The target was a DUF2190 domain-containing protein from Rhodobacterales, possibly just one domain of it. Its binding site was a surface of strands and loops, addressed by a two-helix minibinder of 67 residues.

Target sequence: MNTPMGYVKNFTADTETPKRRIVTFGTSGGHVGLASVGTPILGVTGVRGAAEGDRVDVYMTEMQDVETGAAVAFGDYVTADADGRAIPAAPADGVQLDVLGQAMESAPSGALCPILIRPQQITG

Starting binder: SNLSDNQRDQLEVLQANAIYTKRLIAEMEEMLRRGDVGEGEEAFRKLYQPVRRDHEWLKRQIAALLQ

Predicted structure:
């Protein structure tokens, strides 16, 4: 394979998952829910969200637009706020925090920001 | 294997991103060799080292899940 394909997988939404929001693991494999503060991060929803119980595509790699919950700066690691929106990750010293990836542009709160996705954990 | 269903989904994300970050690192290192970091030096510094660290983290997590 000369160029990696973006990785997207279809899941069942345990809770409403609006478009361009961060998601976490659901109650079982193949399920997701809306991410919140400190939850694990699996990926982001695309241009269509899903109602509770419906199917939703989740993007797990590469650059995806994500709704912000606060202003973000180019290069920031971002994590989820209480509503699955991207906010700057600023864990206290020695504290682990799940993050979605890095902001590829600066963006104000409530905007779409391209995030280079690679879910992981960082330590302050 | 003994992975839970959620761990299987996690493994897929980790593996996909290990591949993607490896290619990204190679592309960024090619920019270094060509000297193409002029007005992009701040962007390079903000992205390259984190991507390298994250790639190594991904490999460790994959290894841990597969043991």
């Amino acid at each position: 394979m000369n160029t990696p394909m973006g990785y997207v997988k279809n899941f069942t939404a345990d809770t409403e998952t609006p478009k361009r929001r961060i998601v976490t693991f659901g109650t079982s494999g193949g399920h997701v829910g809306l991410a919140s503060v400190g939850t694990p991060i699996l990926g982001v929803t695309g241009v269509r969200g899903a109602a509770e119980g419906d199917r939703v595509d989740v993007y797990m790699t590469e650059m995806q637009d994500v709704e912000t919950g606060a202003a973000v700066a180019f290069g920031d690691y971002v994590t989820a706020d209480a509503d699955g929106r991207a906010i700057p990750a600023a864990p206290a010293d020695g504290v682990q925090l799940d993050v979605l990836g890095q902001a590829m542009e600066s963006a104000p709160s409530g905007a779409l920001c391209p995030i280079l996705i690679r879910p992981q954990q960082i330590t302050g | 294997s003994n992975l839970s269903d959620n761990q299987r989904d996690q493994l897929e994300v980790l593996q996909a991103n290990a591949i993607y970050t490896k290619r990204l690192i190679a592309e960024m290192e090619e920019m270094l060799r060509r000297g193409d970091v002029g007005e992009g030096e701040e962007a390079f510094r903000k992205l390259y080292q984190p991507v390298r660290r994250d790639h190594e983290w991904l490999k460790r997590q994959i290894a841990a899940l597969l043991q």

Initially, the binder's first helix lay across target Tyr7, Lys9, Phe25 and Met60, while the second met target Phe74, Tyr77, Arg118 and Gln120. All structures and effects described here were computed, not measured.

## Variant 1

Carrying Asp5Pro + Arg23Phe + Ala43Thr, the binder was predicted to bind far less well than the starting design. Phe23 settled against target Thr3 and Pro4, but Thr43 lost alanine's contact with target Phe74, and binder Val13 and Asn17 lost some of their packing. These losses may have outweighed the gain, and the changes were dropped.

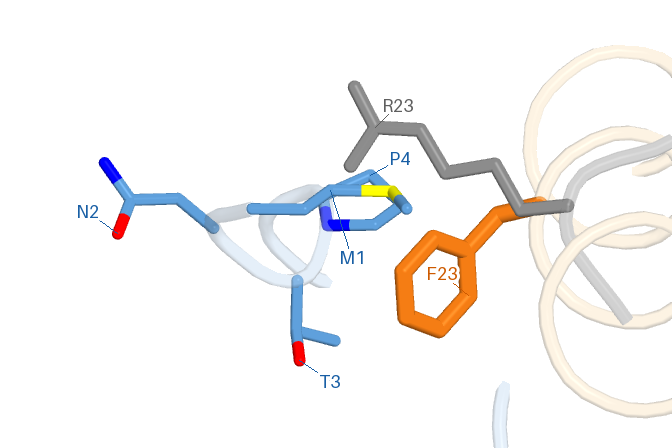
Arg23Phe beside target Thr3 and Pro4, with the old side chain gray, the new one orange and target residues blue. In every panel, a dashed line is a polar contact in that particular model; some don't hold up in repeat predictions, and the text doesn't count them.

## Variant 2

The Asp9Val + Pro50Asn + Asp54Ser variant was expected to bind much less tightly than the start, and could not be placed reliably. Binder Asp9 had paired with target Lys9 and hydrogen-bonded to the backbone of target Gly30; valine's side chain can do neither. Binder Asp54 also gave up its salt bridge to target Arg118, so the cause was ambiguous.

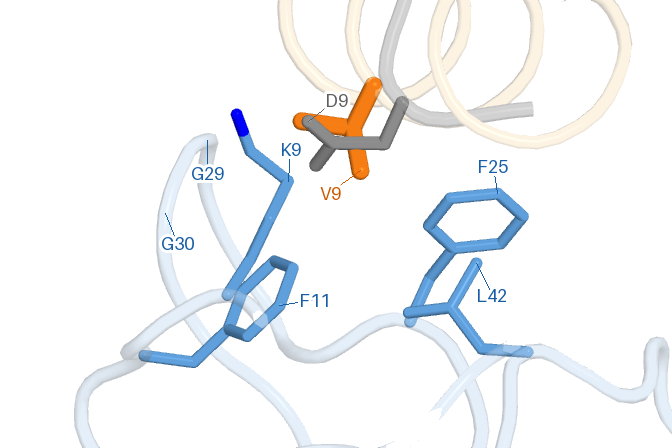
Asp9Val with target Lys9, Phe11, Phe25 and Gly30.

## Variant 3

The model suggested that Asp9Pro + Val51Glu + Asp54Leu severely hindered recognition, leaving no convincing binding mode. Proline probably disturbed the first helix, and Leu54 could not reproduce aspartate's hydrogen bonds to target Tyr77 and Gln120.

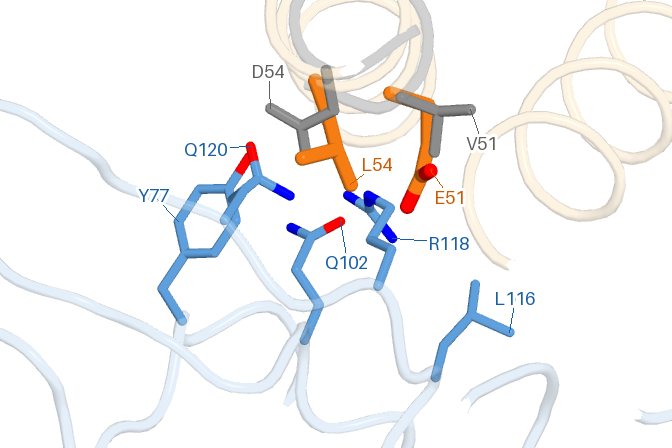
Asp54Leu and Val51Glu near target Tyr77, Arg118 and Gln120, overlaid on the earlier pose.

## Variant 4

Asp9Glu + Glu12Arg + Tyr20Leu was likely very detrimental to binding relative to the start. No dependable complex emerged. Binder Glu12 had formed a salt bridge with target Lys9, which arginine might instead repel, while Leu20 removed the ring that had rested on target Glu62 and Leu116.

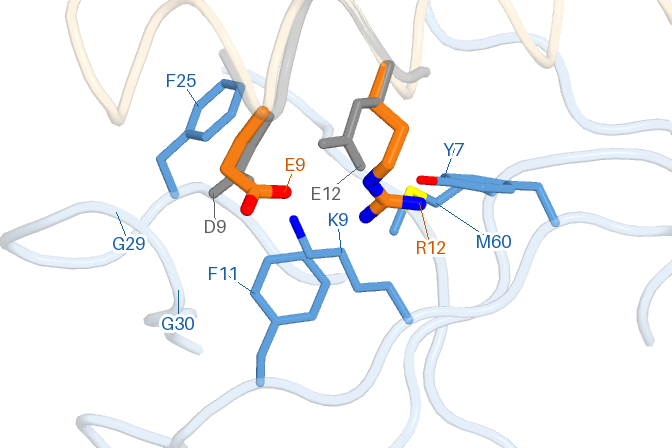
Asp9Glu and Glu12Arg near target Tyr7, Lys9 and Phe25, overlaid on the earlier pose.

## Variant 5

Asp9Ser + Arg53Phe seemed to hurt predicted binding badly, again leaving the pose uncertain. Binder Arg53 had only grazed target Tyr77, so the shorter, uncharged Ser9 was the more obvious suspect, though it was not tested alone.

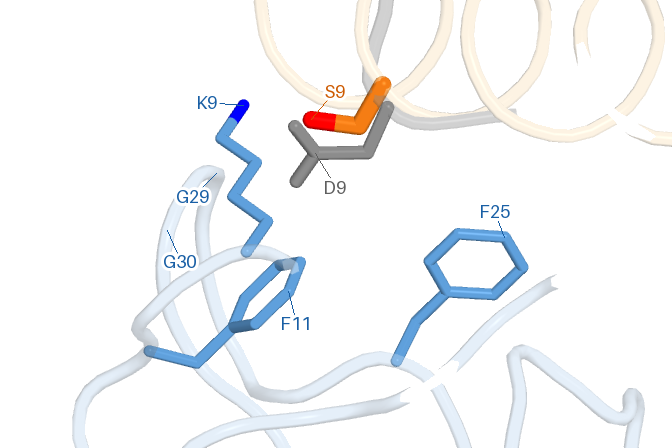
Asp9Ser near target Lys9, Phe25 and Gly30, overlaid on the earlier pose.

## Variant 6

With Asp5Glu + Asp9Glu + Pro50Asn, the binder was greatly impaired in modelled binding and found no settled position. Both acids kept their charge but grew by one carbon, perhaps too much for the fit against target Gly29 and Gly30.

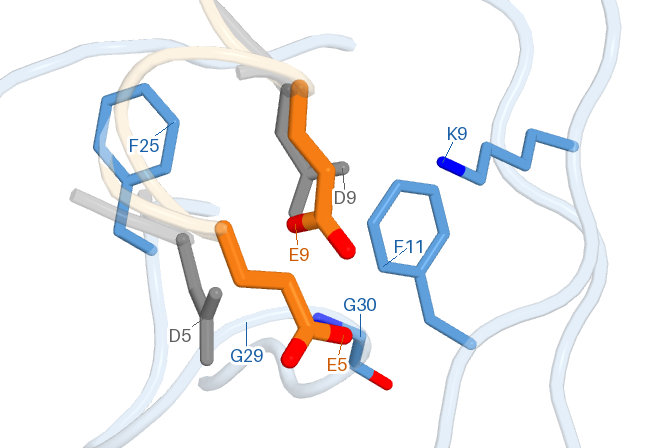
Asp9Glu and Asp5Glu near target Lys9, Gly29 and Gly30, overlaid on the earlier pose.

## Variant 7

The Asp5Glu + Phe44Met variant was predicted to bind far more weakly than the start, with no trustworthy pose. Binder Asp5 had touched only target Gly29, and binder Phe44 had no lasting target contact, so the contacts did not explain this result.

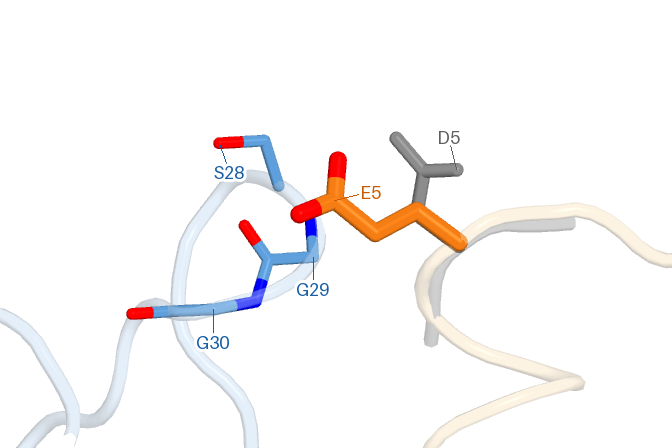
Asp5Glu near target Ser28, Gly29 and Gly30, overlaid on the earlier pose.

## Variant 8

In the model, Asp9Thr + Tyr20Glu + Asp54Asn sharply hindered recognition, and the binder's placement was unresolved. Two salt bridges became impossible, and Glu20 put an acid where tyrosine had lain against target Glu62. Either could have contributed.

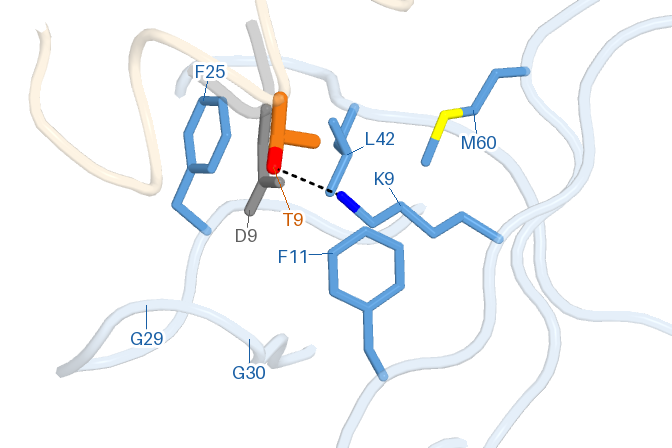
Asp9Thr with target Lys9, Phe11, Phe25 and Gly30.

## Variant 9

Ile19Val + Arg23Ala was likely detrimental to binding compared with the start. Position 19 made no persistent target contact before or after, and Ala23 actually packed against target Pro4, which arginine had merely brushed. Binder Tyr20 lost its contact with target Leu116, suggesting an indirect cost.

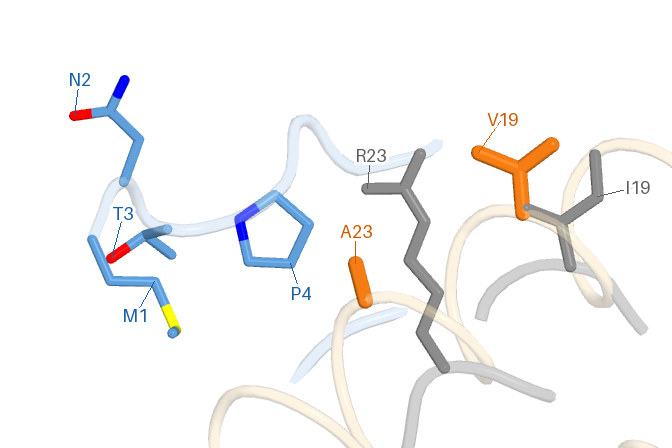
Arg23Ala and Ile19Val, with target Met1 through Pro4.

## Variant 10

Asp5Glu + Asp9Thr + Arg53Thr appeared to weaken predicted binding, so the starting design remained the best so far. Thr9 still packed on target Phe11 and Phe25 but lost the links to target Lys9 and Gly30. Binder Asn6 also lost its hydrogen bond to target Gly26, suggesting a looser first helix. Glu5 kept the contact with target Gly29, so it did not by itself preclude docking.

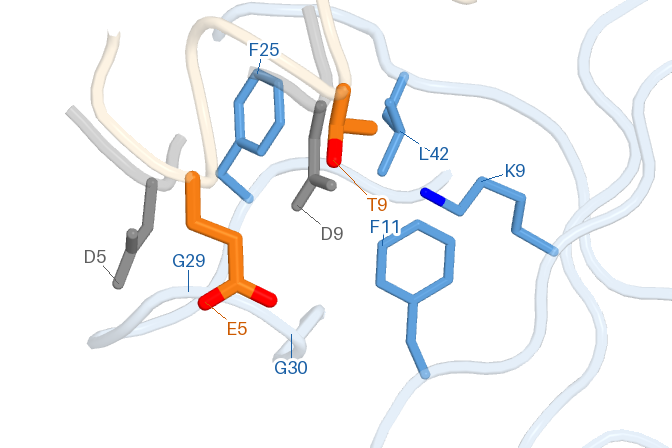
Asp9Thr and Asp5Glu with target Lys9, Phe25, Gly29 and Gly30.

## Variant 11

Carrying Asn6Ile + Pro50Asn + Leu58Phe, the binder improved in predicted binding and became the best design so far. Ile6 traded the hydrogen bond to target Gly26 for packing on target Ser28, while staying against target Phe25. Asn50 met target Gln102, and Phe58 covered target Arg118, Pro119 and Gln120, where leucine had hardly reached. The added packing plausibly helped, though no single change could be credited. Binder Asp9 lost its salt bridge, so that pairing was evidently dispensable here.

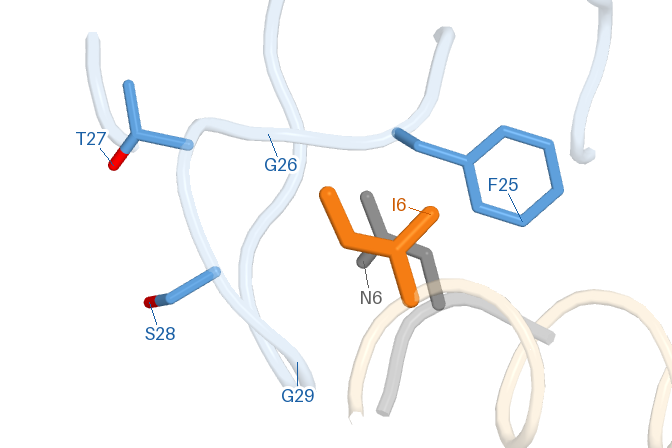
Asn6Ile beside target Phe25, Gly26 and Ser28.

## Variant 12

The Glu12Pro + Ala16Ser variant was expected to bind much less tightly than the best design so far, and docked unconvincingly. Both original residues had rested on target Tyr7. Proline removed the hydrogen bond to that tyrosine and the salt bridge to target Lys9, and probably distorted the helix.

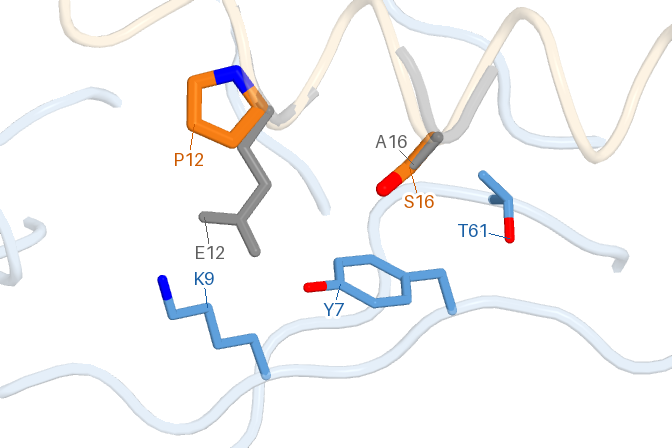
Glu12Pro and Ala16Ser near target Tyr7 and Lys9, overlaid on the earlier pose.

## Variant 13

The model suggested that Gln10Leu + Tyr20Phe + Arg53Tyr strongly hindered recognition, with no reliable complex. In the best design so far, binder Tyr20 hydrogen-bonded to target Thr3, binder Arg53 did so to target Tyr77, and binder Gln10 lay on target Phe25. The missing hydroxyl of Phe20 was therefore only one possible cause.

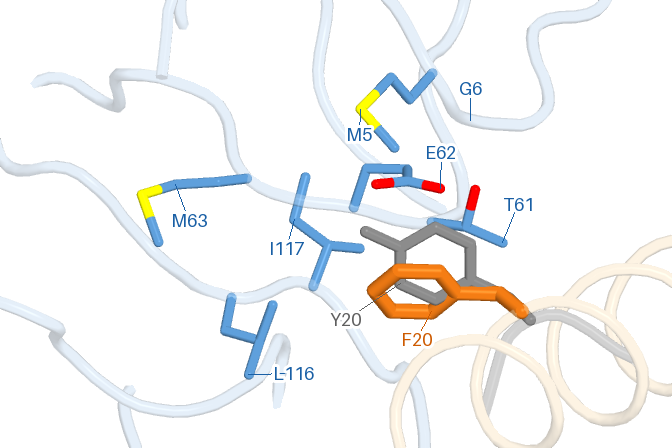
Tyr20Phe among target Met5, Gly6, Thr61 and Glu62.

## Variant 14

Glu27Met + Asp54Ser was likely beneficial for binding, and both changes were carried forward. Met27 packed along target Asn2, Thr3 and Pro4, where glutamate had made only a glancing contact. Ser54 gave up the salt bridge and the bond to target Tyr77, but hydrogen-bonded to target Arg118 and Gln120. A small polar residue apparently sufficed there, at least alongside Met27.

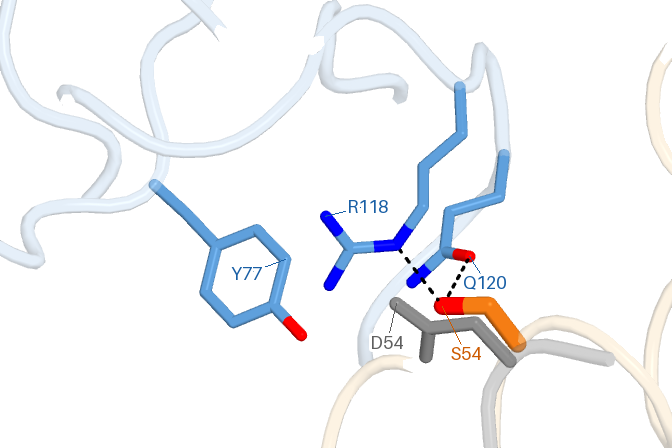
Asp54Ser with target Tyr77, Arg118 and Gln120.

## Variant 15

Arg8Gln + Ile19Ala + Tyr20Asp seemed very damaging to predicted binding against the best design so far. Positions 8 and 19 made no sustained target contacts. Binder Tyr20, however, had hydrogen-bonded to target Thr3 and the Pro4 backbone, and packed on target Pro4 through Gly6, Thr61 and Glu62. Asp20 lost most of this and brought its charge close to that of target Glu62, probably costing more than a new salt bridge from binder Arg23 returned.

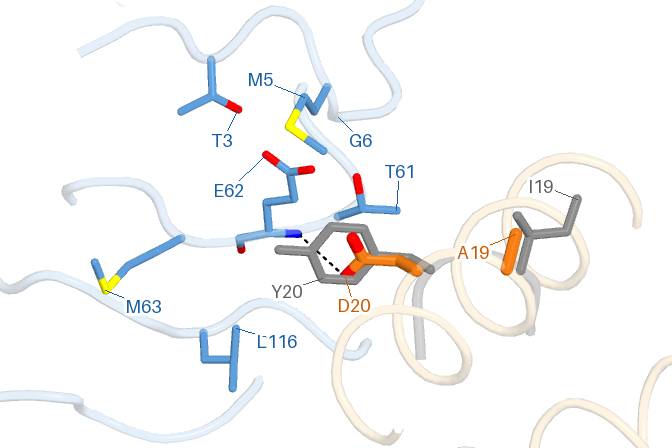
Tyr20Asp and Ile19Ala, with target Thr3, Met5, Thr61 and Glu62.

## Variant 16

With Met31Lys + Ala43Pro + Phe44Tyr, the binder improved in modelled binding and became the best design so far. Tyr44 lay on target Met1 as phenylalanine had, while Lys31 and Pro43 only skimmed the target. Binder Leu24 gained contact with target Thr3, but otherwise the contacts offered little explanation.

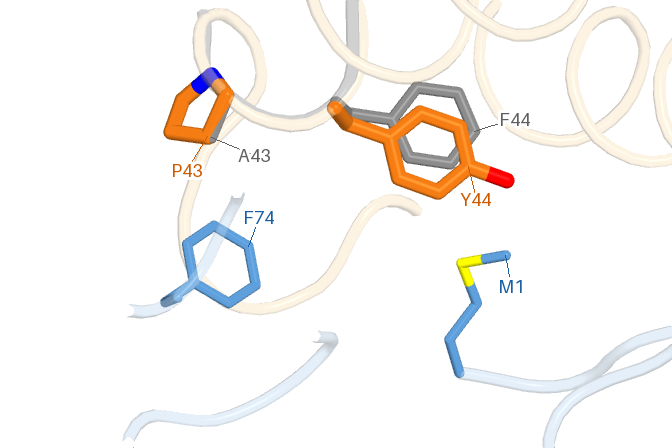
Phe44Tyr and Ala43Pro with target Met1 and Phe74.

## Variant 17

The Glu12Val + Val13Met variant was predicted to bind far less tightly than the best design so far. Val12 lost glutamate's contacts with target Tyr7 and Lys9. Binder Val13 had nestled among target Phe25, Leu42, Met60 and Pro119; methionine kept only Met60 and reached toward target Lys9, suggesting it was too long for that hollow.

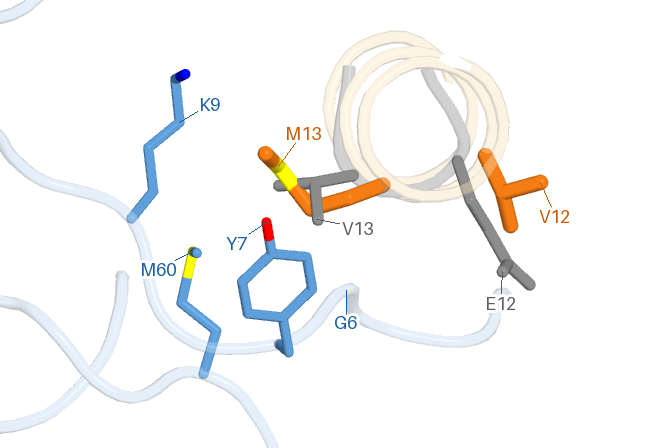
Val13Met and Glu12Val near target Tyr7, Lys9 and Met60, with the old binder overlaid on the new pose.

## Variant 18

The model indicated that Ala16Gly + Tyr20Ile greatly hindered recognition, and neither change was kept. Gly16 lacked the methyl group that had packed on target Tyr7, and Ile20 retained only target Thr61 from tyrosine's many partners. Binder Glu12 also came away from target Tyr7, suggesting that the disruption spread along the helix.

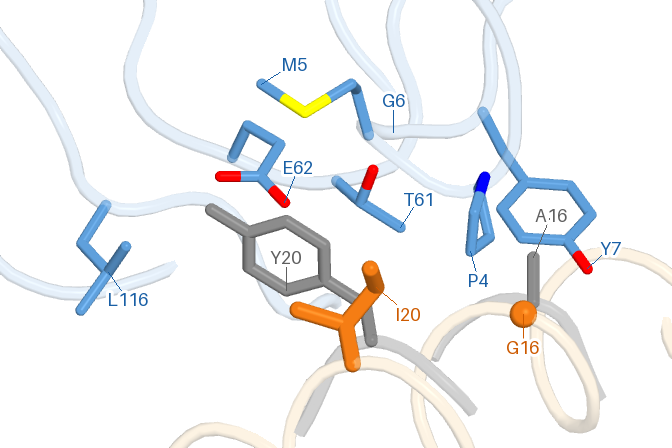
Tyr20Ile and Ala16Gly with target Pro4, Tyr7, Thr61 and Glu62.

## What the target favored

The best design overall was variant 16, carrying Asn6Ile + Glu27Met + Met31Lys + Ala43Pro + Phe44Tyr + Pro50Asn + Asp54Ser + Leu58Phe. It was predicted to bind far better than the start, with a confidently modelled interface.

Final binder: SNLSDIQRDQLEVLQANAIYTKRLIAMMEEKLRRGDVGEGEEPYRKLYQNVRRSHEWFKRQIAALLQ

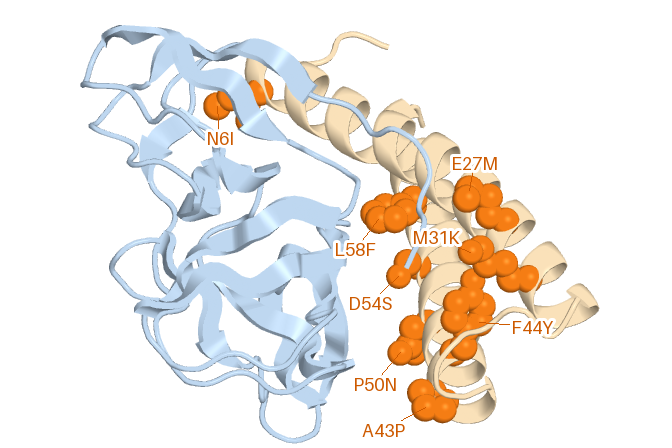
The final complex, with the target pale blue, the binder pale orange and side chains differing from the start as orange spheres.

Every variant combined changes, so individual preferences remain inferences. On the binder's first helix, the predictions favored aspartate at 9 by the target Gly30 backbone, glutamate at 12 for target Tyr7 and Lys9, compact valine at 13 and alanine at 16. They favored tyrosine at 20, whose ring and hydroxyl engaged the target's N-terminal loop and Thr61–Glu62. Hydrophobic Ile6 and Met27 extended the packing at either end. On the second helix, they favored small polar residues at 50 and 54, facing target Gln102, Arg118 and Gln120, with aromatic Trp57 and Phe58 covering the stretch from target Arg118 to Gln121.

The predictions argued against proline within the first helix, an acid at binder position 20 beside target Glu62, and a positive charge at binder position 12 facing target Lys9. Every variant that replaced binder Asp9, Glu12 or Tyr20 was predicted to bind less well, even when the replacement looked conservative.